The binder covers a largely helical, hydrophobic surface in the C-terminal part of a Streptomyces regulatory protein. Leucine, valine, methionine and aromatic side chains form the patch, and polar residues border it.

The target sequence is: MTARERRALLDRRPAVTSWRRLLEAARREYSVSTESFEAQFESVFRESLHRLIGFLITAGARRVDAEDAVQMAFVELAHAWDSVTHPVAWVRRVSFRMWTKITARNHLYDLHDDLPESPQSNSSNDLVEKSQVVLFLRRLPPLQQTVMAFAYDGCSPLETAEATGMSTVNVRQNLHRARANLARILTAEGIC

The starting design, an 86-residue minibinder, is: MPELSASVDEKKKILYIELEGKKFELNYSDPKAFSKDFKKFKKLIKSKKGLSNPEVVESLLNIVSNSPSGKELKREIILNAVGGDD

All structures and binding outcomes described here come from computation, not measurement. Each step alters the baseline, the best design so far. Residues numbered above 86 are the target's, and the others named are the binder's.

The first step combines N62H, S65H and V82L. Asn62 in helix 2 grazes the target's Gln132, loop residue Ser65 hydrogen-bonds to it, and Val82, in the terminal loop, rests against Met148 and Leu182. The combination is predicted to diminish binding. Leu82 additionally reaches Val133, Leu137 and Tyr152, but neither histidine engages Gln132 appreciably, and Glu58 loses its bond to that residue's backbone. The polar losses may outweigh the added packing.

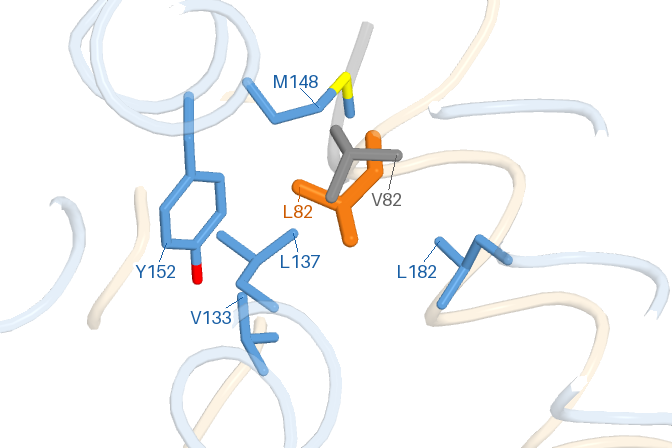
V82L beside Met148, Tyr152 and Leu182, with the old side chain gray, the new one orange and target residues blue. The close-ups each come from a single predicted structure, whose polar contacts are dashed; the text counts only contacts that most of the models share.

R75N replaces a helix 3 arginine that hydrogen-bonds to Thr187 and the backbones of Ala183 and Cys192, while lying against Ile191. Predicted binding diminishes. Asn75 touches only Leu186, and neighboring Lys74 loses its contacts, suggesting that asparagine is too short to span this site.

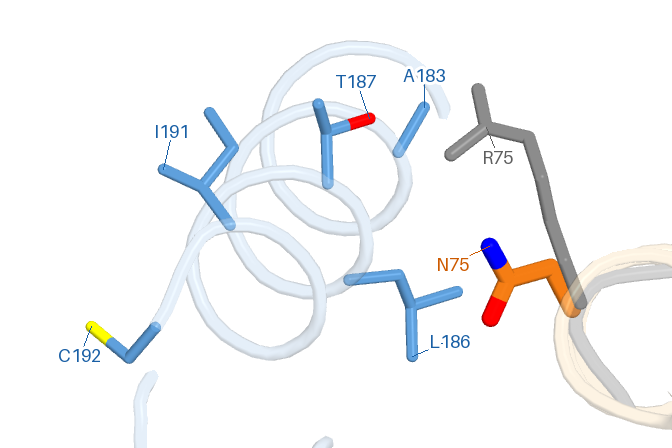
R75N with the target's Ala183, Leu186, Thr187 and Cys192.

Next come L61W, A81V and D85E. Leu61 in helix 2 leans on Gln132, while loop residues Ala81 and Asp85 skim Tyr152 and Arg179, respectively. These substitutions are predicted to diminish binding sharply, and the binder cannot be placed reliably. Tryptophan may be too bulky here, although its effect is not isolated.

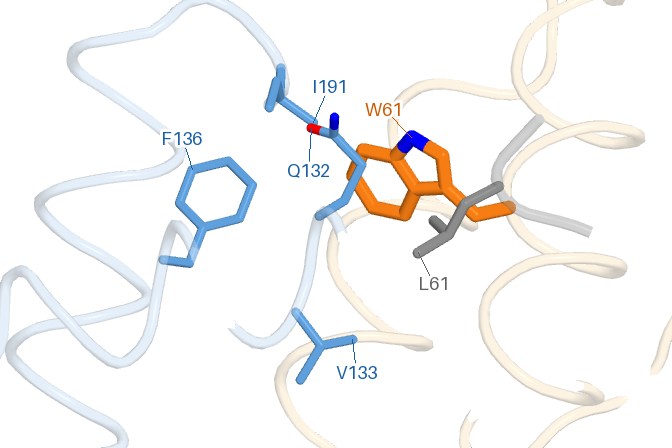
L61W near the target's Gln132, Val133 and Phe136.

L61F, E72V and R75K together alter the leucine against Gln132, a helix 3 glutamate that brushes Cys192, and the hydrogen-bonding arginine. Binding is expected to diminish. With no dependable arrangement of the complex to inspect, disruption of the arginine's network is only a possible cause.

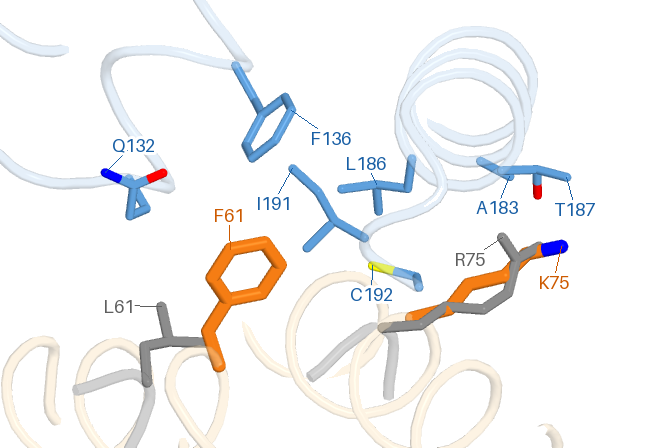
R75K and L61F with the target's Gln132, Phe136, Thr187 and Ile191.

The following step pairs L79F with D85Q. Leu79 in helix 3 sits against Leu182 and Leu186, whereas Asp85 hardly meets Arg179. The pair is predicted to diminish binding, again leaving the binder's position uncertain. An aromatic ring may fit poorly against the two target leucines.

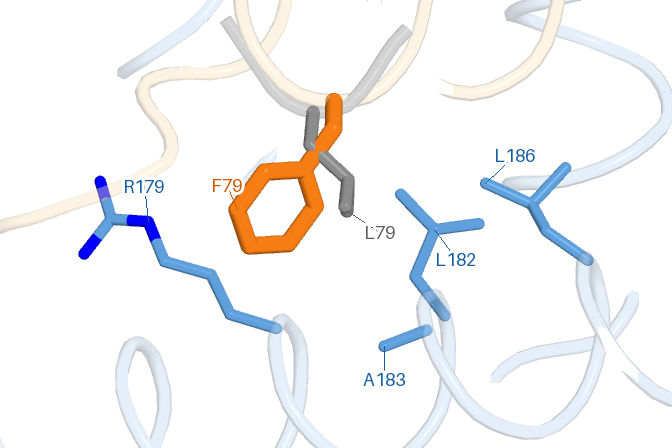
L79F beside the target's Leu182, Ala183 and Leu186.

L44F, N53F and V82F introduce three phenylalanines. Leu44 in helix 1 and Asn53 in helix 2 have no persistent target contact, and Val82 touches Met148 and Leu182. This set is predicted to boost binding and becomes the baseline. Phe82 extends to Val133, Leu137 and Tyr152, Phe53 and Val57 also meet Tyr152, and Phe44 stays off the interface. Fuller burial of the hydrophobic patch probably helps, though this step cannot apportion the credit.

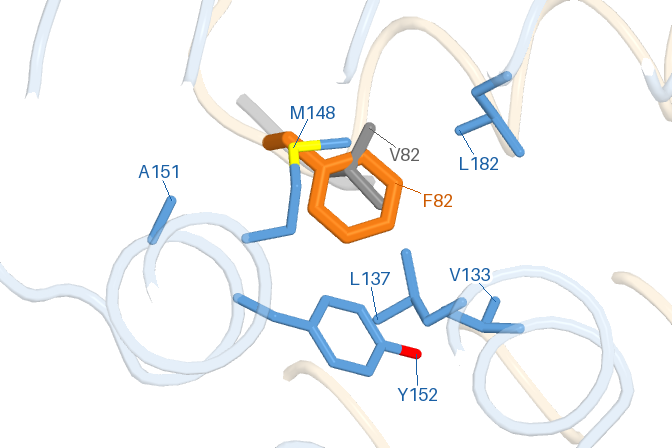
V82F among the target's Val133, Leu137, Met148, Tyr152 and Leu182.

On this baseline, S65N and R75K change a serine that now only grazes Gln132 and an arginine bonded to Thr187 and the backbones of Ala183 and Ile191. The prediction is diminished binding. Asn65 remains marginal, while Lys75 meets Leu186 and keeps the Thr187 bond but loses both backbone bonds. Charge alone apparently cannot replace arginine's branched array of hydrogen-bond donors.

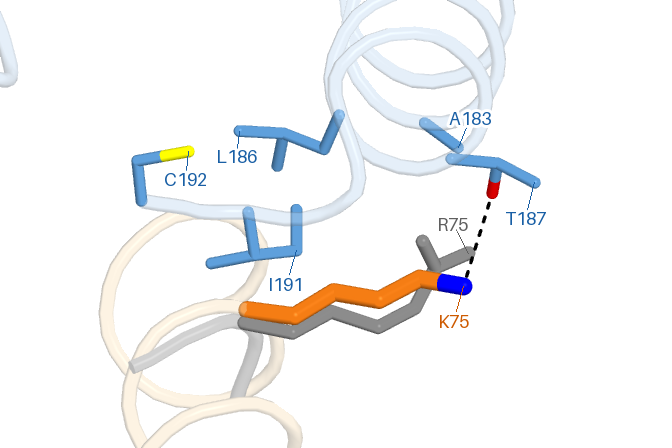
R75K with the target's Ala183, Leu186, Thr187 and Ile191.

A81Y and F82Y modify the terminal loop, where Ala81 lies against Tyr152 and Phe82 occupies the hydrophobic pocket. Together they are predicted to diminish binding. The binder shifts: Tyr81 still touches Tyr152, but Tyr82 lies against Arg179, and Pro54 and Val57 leave Tyr152. The cost of burying a hydroxyl in a nonpolar pocket could explain the move.

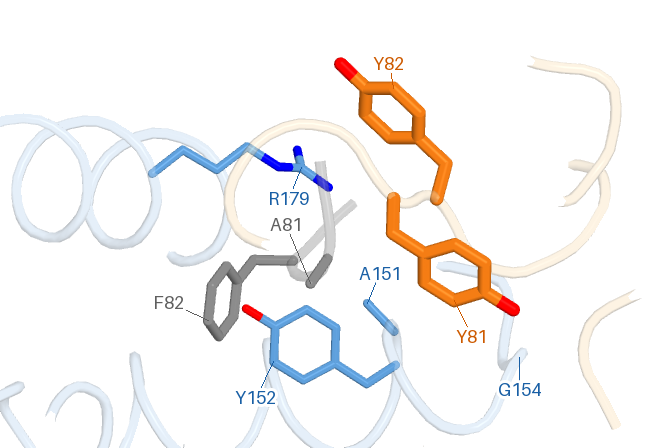
F82Y and A81Y near the target's Tyr152 and Arg179, with the old binder superimposed on the new pose.

E72K reverses the charge of the helix 3 residue that brushes Cys192. The substitution is predicted to boost binding and is carried forward. Lys72 settles against Cys192, although Lys74 loses its contacts with Gln132 and Ile191. Because Cys192 ends the modelled target chain, a positive side chain may suit its terminal carboxylate better than a negative one.

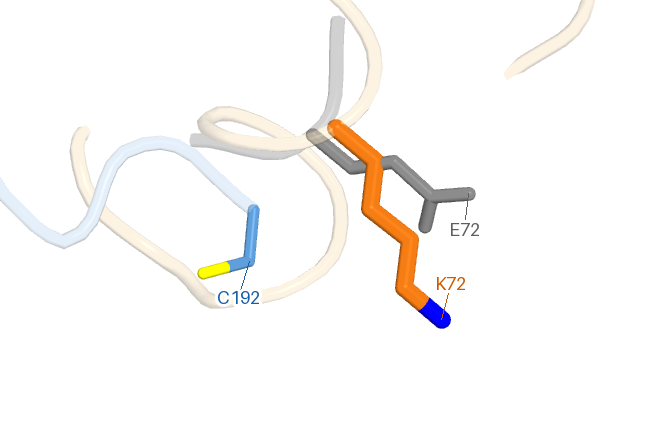
E72K beside the target's Cys192.

The next step joins E58D, K72D and G83A. Glu58 in helix 2 hydrogen-bonds to Ser131 and the Gln132 backbone, Lys72 rests on Cys192, and loop residue Gly83 skims Arg179. Computed binding diminishes. Asp58 keeps only the Ser131 bond, Asp72 scarcely reaches Cys192, and Ala83 adds nothing, though Lys74 regains its bond to Gln132. Shorter reach at 58 and renewed negative charge at 72 are both plausible causes.

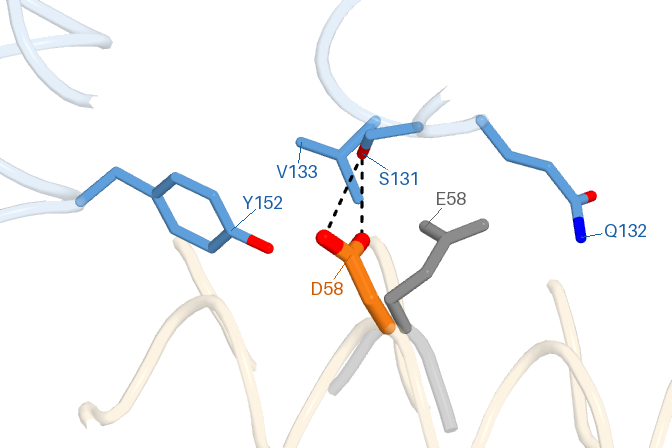
E58D with the target's Ser131, Gln132 and Val133.

E58K, L61Q and F82L replace the glutamate bonded to Ser131 and Gln132, the leucine against Gln132, and the ring in the pocket. They are predicted to diminish binding greatly, and no reliable complex emerges. Lysine cannot accept hydrogen bonds as glutamate does, but any of the three could contribute.

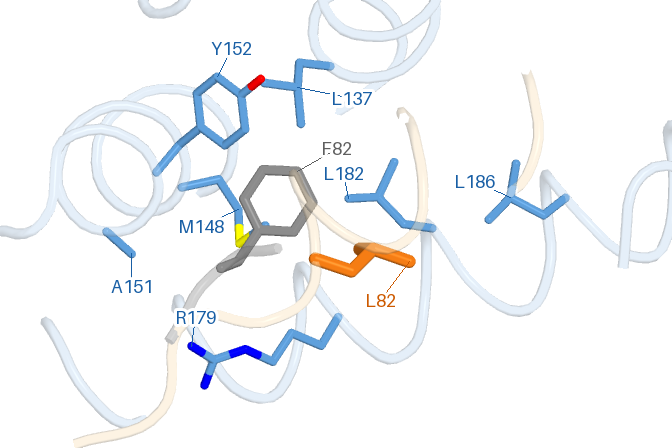
F82L among the target's Leu137, Met148, Tyr152 and Leu182.

F82I changes only the phenylalanine, which contacts Val133, Leu137, Met148, Tyr152 and Leu182 and bonds through its backbone to Arg179. Predicted binding diminishes steeply. Ile82 retains just Val133 and Met148, while Tyr152 loses its contact with Ala81 and its hydrogen bond to the Pro54 backbone. A smaller, branched side chain seems unable to fill the pocket as the flat ring does.

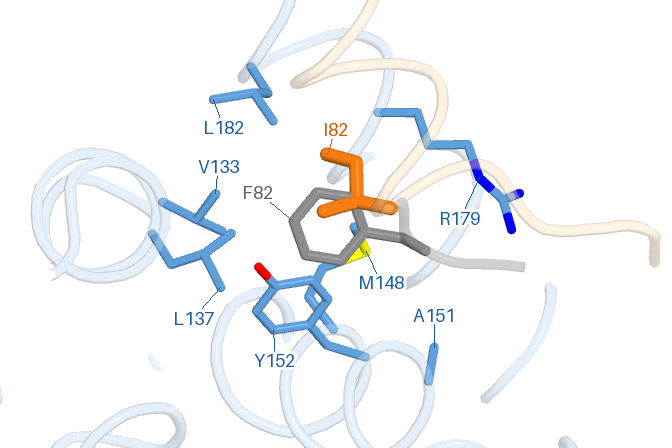
F82I with the target's Val133, Leu137, Met148 and Tyr152.

F82V returns the same pocket-filling residue to its starting identity. The reversion is predicted to diminish binding. Val82 touches only Met148 and Tyr152, which supports a contribution from the ring itself. Size alone does not explain why valine fares less badly than isoleucine.

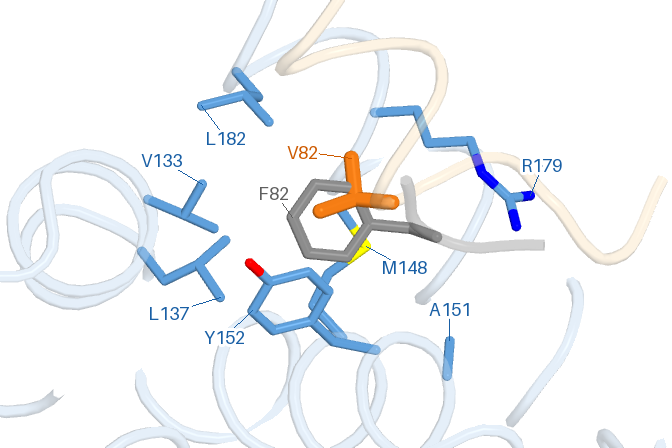
F82V with the target's Met148, Tyr152 and Leu182.

E58P and F82Y act on the polar link to Ser131 and Gln132 and on the pocket residue. Binding is expected to diminish severely. The binder moves, Pro58 makes no lasting contact, Tyr82 merely skims Ala151, Tyr152 and Gly154, and Leu61 and Ile78 lose packing. Proline may distort helix 2, and tyrosine again appears ill-suited to the pocket.

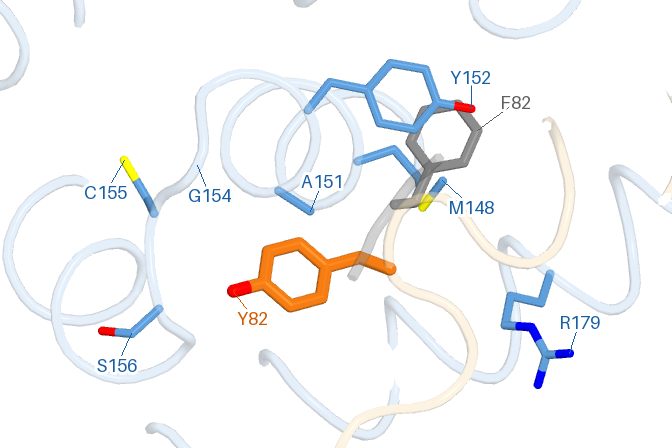
F82Y near the target's Ala151, Tyr152 and Gly154.

E20D and I63K affect a loop glutamate and a helix 2 isoleucine, neither in sustained contact with the target. The pair is predicted to boost binding and enters the baseline. Neither new residue engages the target, so the contacts leave this gain unexplained.

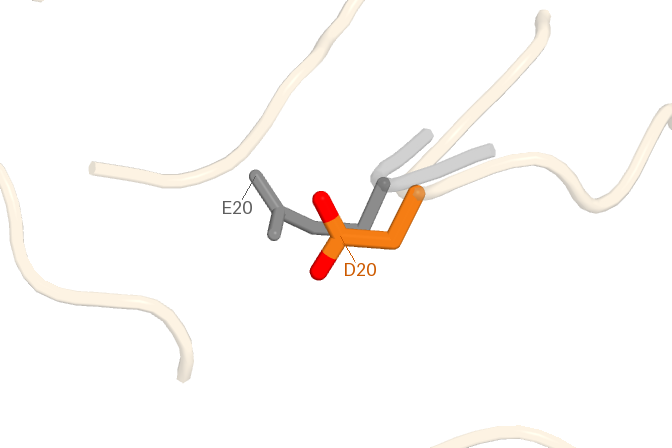
E20D, with no target residue near enough to be drawn.

F53N, R75A and F82V replace the ring on Tyr152, the arginine bonded to Ala183, Thr187 and Ile191, and the ring in the pocket. This step is predicted to diminish binding substantially. Asn53 disengages, Ala75 touches only Leu186, and Val82 keeps just Met148 and Leu182. A new contact between Lys71 and Gly190 presumably cannot offset the loss of both aromatic packing and hydrogen bonds.

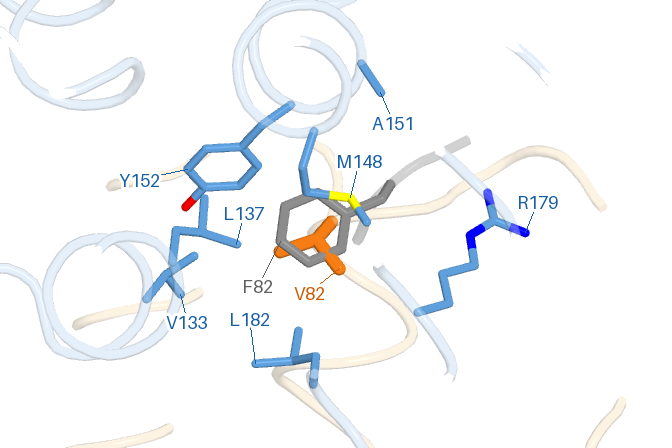
F82V beside the target's Val133, Met148, Tyr152 and Leu182.

The best design therefore carries E20D, L44F, N53F, I63K, E72K and V82F. Together these are predicted to boost binding greatly over the start, with a confidently modelled interface.

Its sequence is: MPELSASVDEKKKILYIELDGKKFELNYSDPKAFSKDFKKFKKFIKSKKGLSFPEVVESLLNKVSNSPSGKKLKREIILNAFGGDD

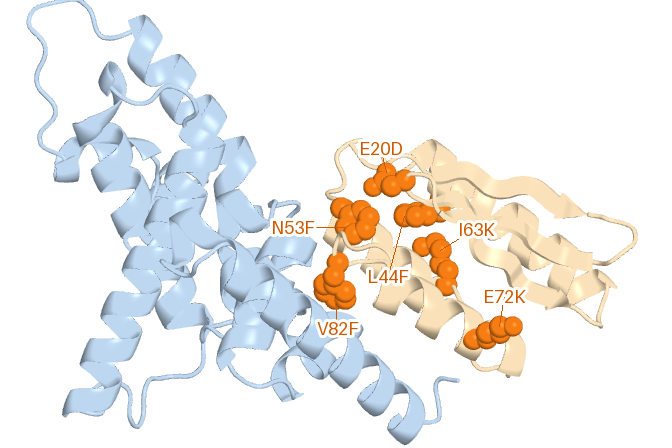
The final complex, with the target pale blue, the binder pale orange and side chains that differ from the start as orange spheres.

Against this target, the predictions favor a hydrophobic center flanked by hydrogen bonds. Phenylalanine at binder position 82 fills the pocket formed by Val133, Leu137, Met148, Tyr152 and Leu182. Phe53, Pro54, Val57 and Ala81 surround Tyr152, while the aliphatic Ile78 and Leu79 cover Leu182 and Leu186. On one flank, position 75 favors arginine, which reaches both Thr187 and the target backbone, and position 72 prefers lysine to glutamate, although its Cys192 contact does not persist in the final model. On the other, Glu58 and Leu61 are worth keeping against Ser131 and Gln132, though they were changed only alongside other residues. The predictions argue most directly against isoleucine or valine at 82 and asparagine at 75. Combined substitutions also caution against tyrosine at 82, lysine or alanine at 75, and aromatic bulk at 61 or 79.